# Mutations in a minibinder against the Enterococcus TnpV protein

The target is the TnpV protein from Enterococcus.

Target sequence: MLELLSLKCLRKCCNISTRFTKNYKKRRKKIMNTPLLQMSNQKEFDQPLQDYGMIAKEYLKENYPFQYTNLMTEGDLMKYLHNLQECAINQEMNLEQQALKVNPYPNTENSLQLANHLKVIQSQVMEQVILEIQSQIDNP

Starting binder sequence: MKLTKKQARIILRYIRRILIYRRMTKNKEEFDKFLKNVKKRLDKIPDNKFLKDAKAYIKALIRDLLS

Structure prediction before any mutation:
């Protein structure tokens, strides 16, 4: 039950980013009709993927090769993956804040004890975010 | 000891990158090399009051993971 509610939160975030992707296509189409000198400004999605975007890319490529190829052929693959990456980072921040409310930092001078506390929290949050990415790819 | 929210976010970002790299590599030697490179990069960043504590926690985690 709680995991399903968490999946709904990521879907809501990705839905907002989908509207951003739609507006990007509109802006790209508009730019292509503009004089050639202005066409070079579409660089936002040329940046390398990081972290969750790389996980999403591998999952999509291995499990949905037809969808992967279609996105690539239409020039939409990197926009799709950056959208998932952005949503995943936002969901991570939300889940981290919730986890730290329930399990605050230990009051310790021991750097390793504090680092391990944060590692446990981040490991749990990361596993949940990855499951949500995979679910979003499975059920768009 | 009390971490600021900003210090905690920096530490969590490093932890995320370390854990995702571990997930994506199957090779412990490659992971250990990555950890050593992360430590080298941290050592090159000049200390200030804010970063000194965050770097200490990340380096402690790296030492534990290498052991």
């Amino acid at each position: 039950m709680l995991e399903l509610l968490s999946l709904k939160c990521l879907r809501k975030c990705c839905n907002i980013s989908t509207r951003f992707t739609k507006n990007y296509k509109k802006r790209r189409k508009k730019i292509m009709n503009t004089p050639l000198l202005q066409m070079s400004n579409q660089k936002e999605f040329d940046q390398p993927l990081q972290d969750y975007g790389m996980i999403a890319k591998e999952y999509l490529k291995e499990n949905y090769p037809f969808q992967y190829t279609n996105l690539m052929t239409e020039g939409d693959l990197m926009k799709y993956l950056h959208n998932l990456q952005e949503c995943a980072i936002n969901q991570e921040m939300n889940l981290e804040q919730q986890a730290l409310k329930v399990n605050p930092y230990p009051n310790t001078e021991n750097s390793l004890q504090l680092a391990n506390h944060l590692k446990v929290i981040q490991s749990q949050v990361m596993e949940q975010v990855i499951l949500e990415i995979q679910s979003q790819i499975d059920n768009p | 000891m009390k971490l600021t929210k900003k210090q905690a976010r920096i530490i969590l970002r490093y932890i995320r990158r370390i854990l995702i790299y571990r997930r994506m590599t199957k090779n412990k030697e490659e992971f250990d090399k990555f950890l050593k490179n992360v430590k080298k990069r941290l050592d090159k960043i000049p200390d200030n009051k804010f970063l000194k504590d965050a770097k200490a926690y990340i380096k402690a985690l790296i030492r534990d993971l290498l052991s």

All structures and binding effects described here are computed predictions, not experimental measurements.

## Leu3Arg + Leu65Pro

Leu3Arg + Leu65Pro is predicted to be highly detrimental to binding relative to the starting design, which remains the running best. Binder Leu3, in a loop, rests against target Tyr105 and Leu114, whereas arginine finds no lasting partner. Binder Leu65 only grazes target Lys119, but proline may distort helix 3. The binder shifts on the target, and either mutation could be responsible.

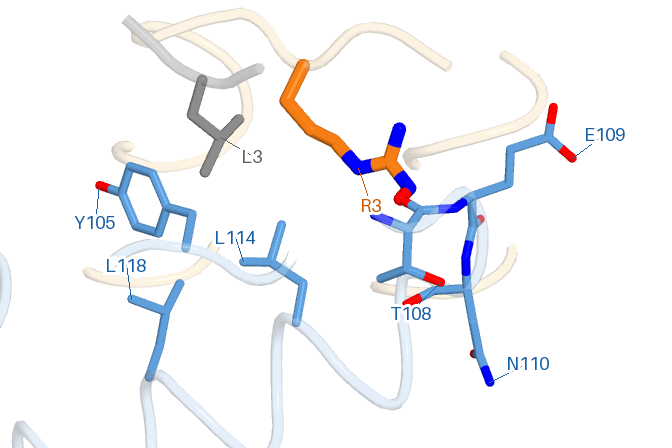
Leu3Arg, with the old side chain in gray, the new one in orange and target residues, including Tyr105 and Leu114, in blue. Throughout, dashed lines are the polar contacts of just the one model drawn; the text counts only contacts that most of the models share.

## Ile11Gln

Carrying Ile11Gln, the modelled complex appears much less stable than the running best. Both side chains reach target Leu118 from helix 1, but a polar amide is probably a poor partner for leucine. Binder Leu3 also loses contact with target Leu114.

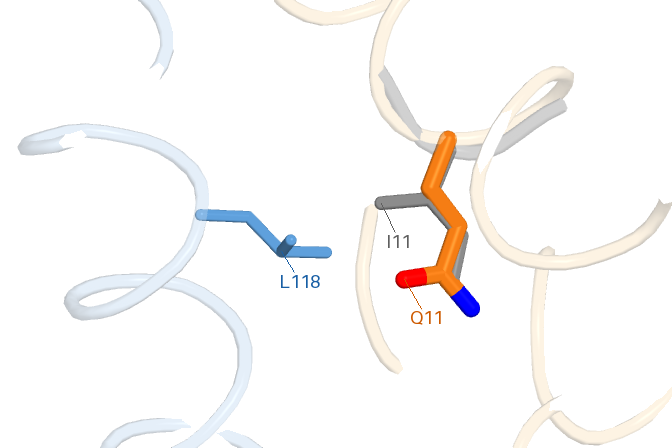
Ile11Gln beside target Leu118.

## Ala8Ile

Predicted binding by the Ala8Ile candidate surpasses that of the running best. This helix 1 position meets target Tyr105 before and after, so the larger aliphatic side chain plausibly covers the same aromatic surface more fully. Ala8Ile is carried forward.

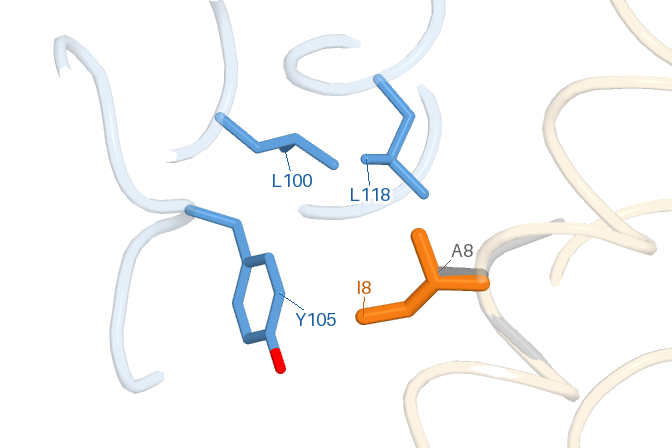
Ala8Ile with target Leu100, Tyr105 and Leu118.

## Lys44Glu

Following Lys44Glu, the complex shows essentially unchanged computed binding. Neither side chain engages the target from helix 2, which may be why the charge reversal is tolerated. A backbone hydrogen bond appears between binder Met1 and target Glu109 without evident benefit, and the mutation is not kept.

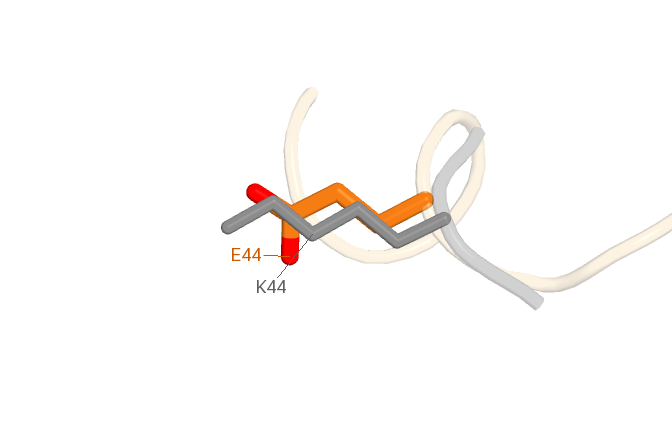
Lys44Glu, with no target residue near enough to draw.

## Arg41Asp

Arg41Asp is expected to be neutral for binding relative to the running best. This helix 2 position also lies away from the target. Elsewhere, binder Arg17 settles against target Asp51 and binder Arg23 forms a salt bridge with target Glu127, yet the running best stands.

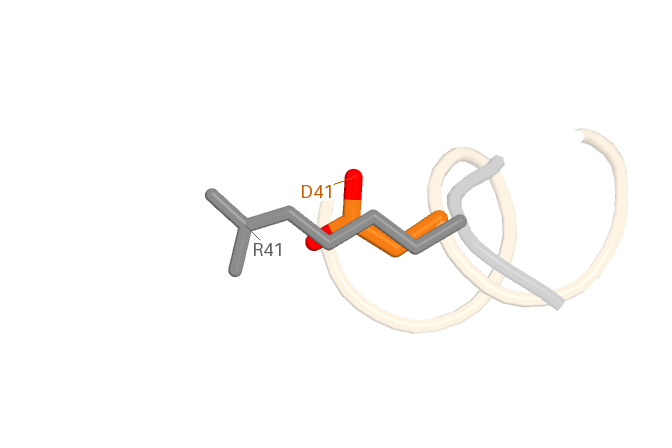
Arg41Asp, with no target residue within drawing range.

## Arg23Glu + Leu51Met

With Arg23Glu + Leu51Met, the predicted complex appears less stable than the running best. Binder Arg23 in helix 1 lies against target Ile130, a contact that the shorter glutamate loses. Binder position 51 in helix 3 has no persistent partner either way. Arg23Glu is therefore the likelier cause, although this candidate cannot separate the two.

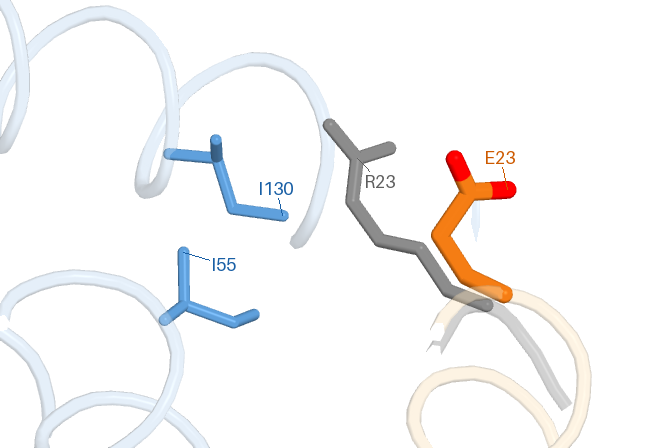
Arg23Glu with target Ile55 and Ile130.

## Arg16Pro

Computed binding by the Arg16Pro candidate falls far behind that of the running best. Binder Arg16 forms salt bridges with target Asp51 and Glu92 and also contacts target Tyr52 and Gln122. With proline, the binder cannot be placed reliably on the target. Proline removes the charge and probably disrupts helix 1 as well.

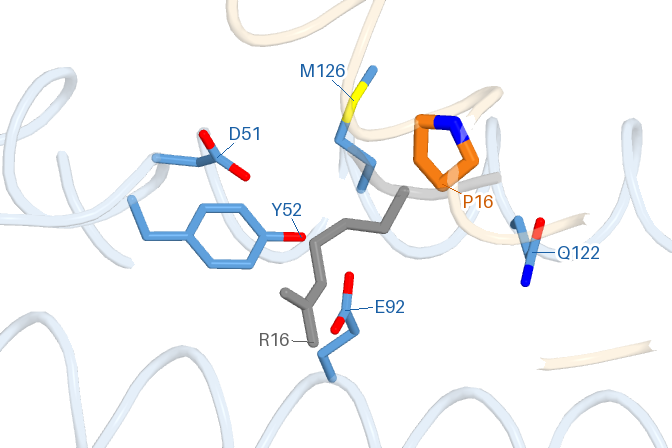
Arg16Pro among target Asp51, Tyr52, Glu92, Gln122 and Met126.

## Ile8Phe

Following Ile8Phe, the complex shows impaired predicted binding, so the running best retains Ile8. Isoleucine contacts target Tyr105, while phenylalanine additionally reaches target Leu100 and Leu118. The added contacts do not explain the decline. Since isoleucine also outperforms alanine, the site may suit an intermediate size, with a rigid ring fitting awkwardly.

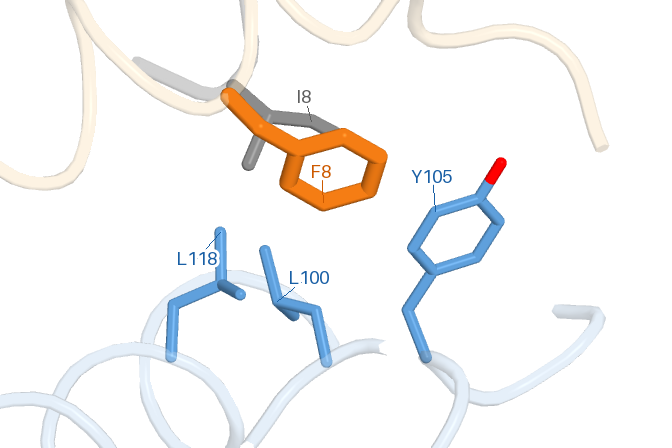
Ile8Phe with target Leu100, Tyr105 and Leu118.

## Ile20Glu

Relative to the running best, Ile20Glu is predicted to harm binding severely. From helix 1, binder Ile20 nestles among target Asp51, Tyr52, Ile55 and Met126. Glutamate keeps only the aspartate as a neighbour, so the penalty probably combines lost hydrophobic packing with repulsion between negative charges.

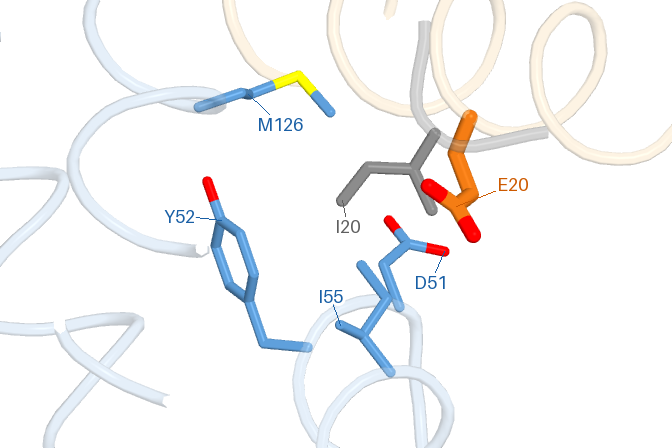
Ile20Glu among target Asp51, Tyr52, Ile55 and Met126.

## Arg17Tyr

Carrying Arg17Tyr, the modelled complex appears less stable than the running best. Binder Arg17 in helix 1 hydrogen bonds to target Gln50, whereas tyrosine merely brushes target Asp51. A flexible, positive side chain seems better suited to this polar, acidic loop.

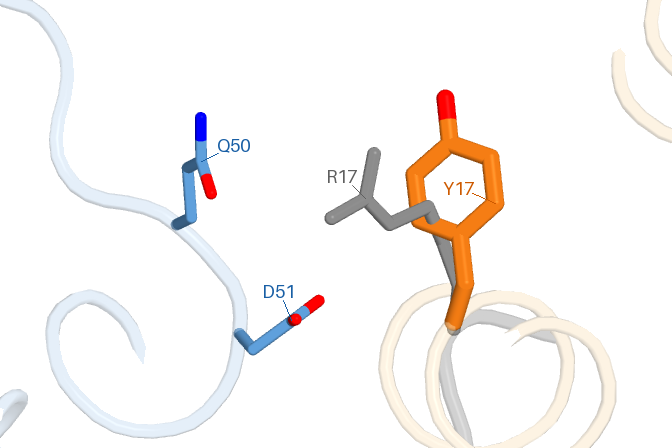
Arg17Tyr beside target Gln50 and Asp51.

## Leu61Arg

Predicted binding by the Leu61Arg candidate trails that of the running best by a wide margin. Binder Leu61 in helix 3 makes only glancing contact with target Leu112, Ala115, Asn116 and Lys119. Arginine brings a positive charge close to that lysine, and the likely repulsion suggests that even a lightly engaged position can be restrictive.

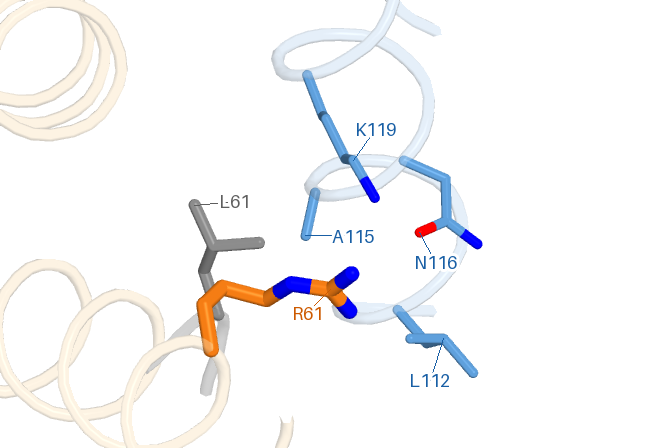
Leu61Arg with target Leu112, Ala115, Asn116 and Lys119.

## Leu12Glu + Arg13Asn

After Leu12Glu + Arg13Asn, both in helix 1, computed binding is greatly impaired compared with the running best. Binder Leu12 sits against target Glu96, Leu118 and Gln122. Glutamate trades this packing for a hydrogen bond to target Tyr105 and a backbone hydrogen bond with target Gln122, while binder Arg16 loses packing against target Asp51, Tyr52 and Gln122. Binder position 13 has no stable contact either way. An acid near target Glu96 may be unfavorable, but neither mutation is tested alone.

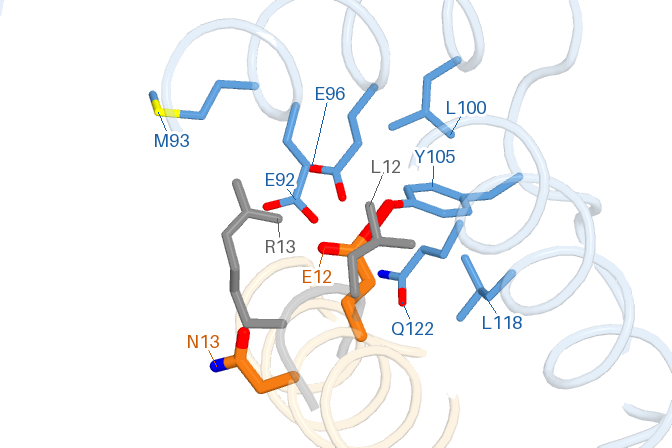
Leu12Glu + Arg13Asn with target residues including Glu96, Tyr105, Leu118 and Gln122.

## Leu51Phe

Leu51Phe is predicted to be neutral for binding relative to the running best and is not retained. Neither residue at this helix 3 position engages the target consistently, which probably accounts for the tolerance.

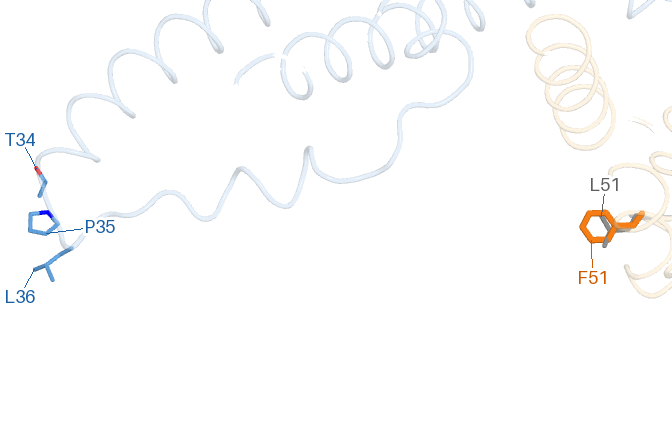
Leu51Phe with target Thr34, Pro35 and Leu36.

## Arg41Asp + Tyr57Ile

Carrying Arg41Asp + Tyr57Ile, the modelled complex appears far more stable than the running best, and both mutations are carried forward. In helix 3, isoleucine preserves the tyrosine's contacts with target Ser111 and Leu114 and adds target Ala115. Binder Met1 gains backbone hydrogen bonds with target Asn107, Thr108 and Glu109, although binder Leu3 loses target Leu114.

Arg41Asp makes no contact and is neutral alone, so the gain points to Tyr57Ile. The compact side chain may let the binder sit more snugly against the target helix and adjoining loop.

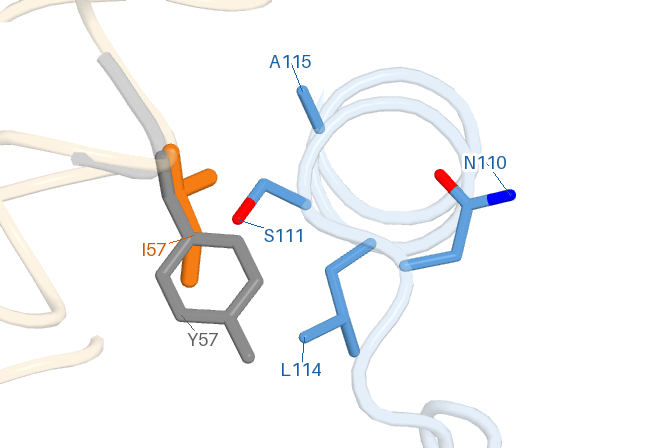
Tyr57Ile with target Asn110, Ser111, Leu114 and Ala115.

## Met24Arg + Ile57Leu

Predicted binding by the Met24Arg + Ile57Leu candidate resembles that of the running best, and neither mutation is kept. In helix 1, arginine retains the methionine's contact with target Met54, adds target Ile55 and forms a salt bridge with target Glu58. Binder Leu57 holds target Leu114 and Ala115 but loses target Ser111. The mutations may each be neutral or may offset one another.

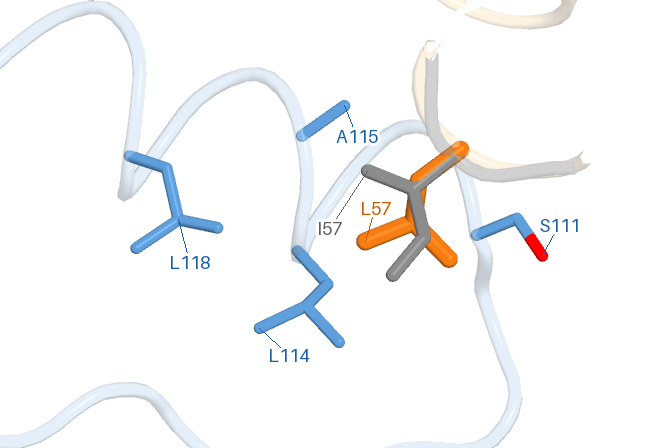
Ile57Leu with target Ser111, Leu114, Ala115 and Leu118.

## Leu12Gln

Following Leu12Gln, computed binding is about unchanged, and the running best keeps Leu12. Glutamine stays against target Glu96 but gives up target Leu118 and Gln122. That packing thus seems dispensable here, suggesting that the penalty of Leu12Glu + Arg13Asn arises from the negative charge or from the accompanying mutation.

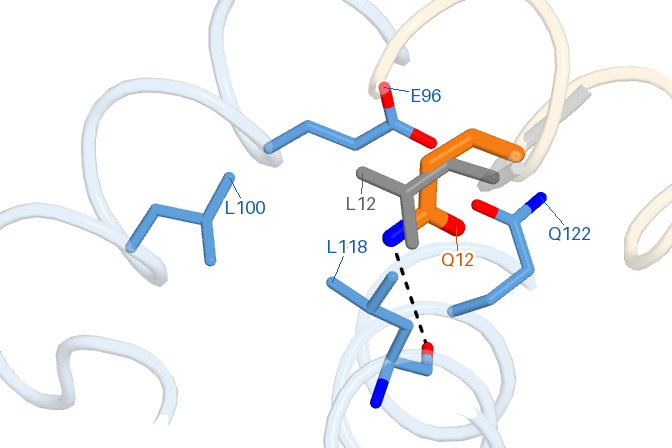
Leu12Gln with target Glu96, Leu100, Leu118 and Gln122.

## Ala8Ile + Arg41Asp + Tyr57Ile

The overall best design carries Ala8Ile + Arg41Asp + Tyr57Ile. It is predicted to bind far better than the starting design, and its interface is modelled with confidence.

Final binder sequence: MKLTKKQIRIILRYIRRILIYRRMTKNKEEFDKFLKNVKKDLDKIPDNKFLKDAKAIIKALIRDLLS

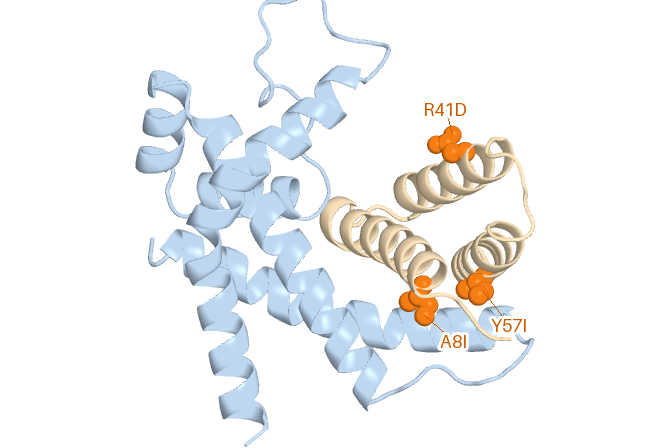
The whole final complex, with the target in pale blue, the binder in pale orange and binder Ile8, Asp41 and Ile57 as orange spheres.

## What TnpV wants from a binder

The predictions favor an interface carried mainly by binder helix 1. Aliphatic side chains suit binder position 8 against target Tyr105, position 11 against target Leu118, and position 20 against target Tyr52, Ile55 and Met126. Arginine suits binder positions 16 and 17 near target Asp51, and probably position 23 near target Glu127 and Ile130. On helix 3, binder position 57 favors isoleucine, or perhaps leucine, over tyrosine, while the binder's N-terminal backbone hydrogen bonds to the neighbouring target loop. Binder position 12 accepts leucine or glutamine, and positions 41, 44 and 51 tolerate the single mutations tried.

In the binder, the predictions disfavor phenylalanine at position 8, glutamine at 11 and proline at 16. They also argue against placing like charges together, particularly an acid at binder position 20 beside target Asp51 or a base at binder position 61 beside target Lys119.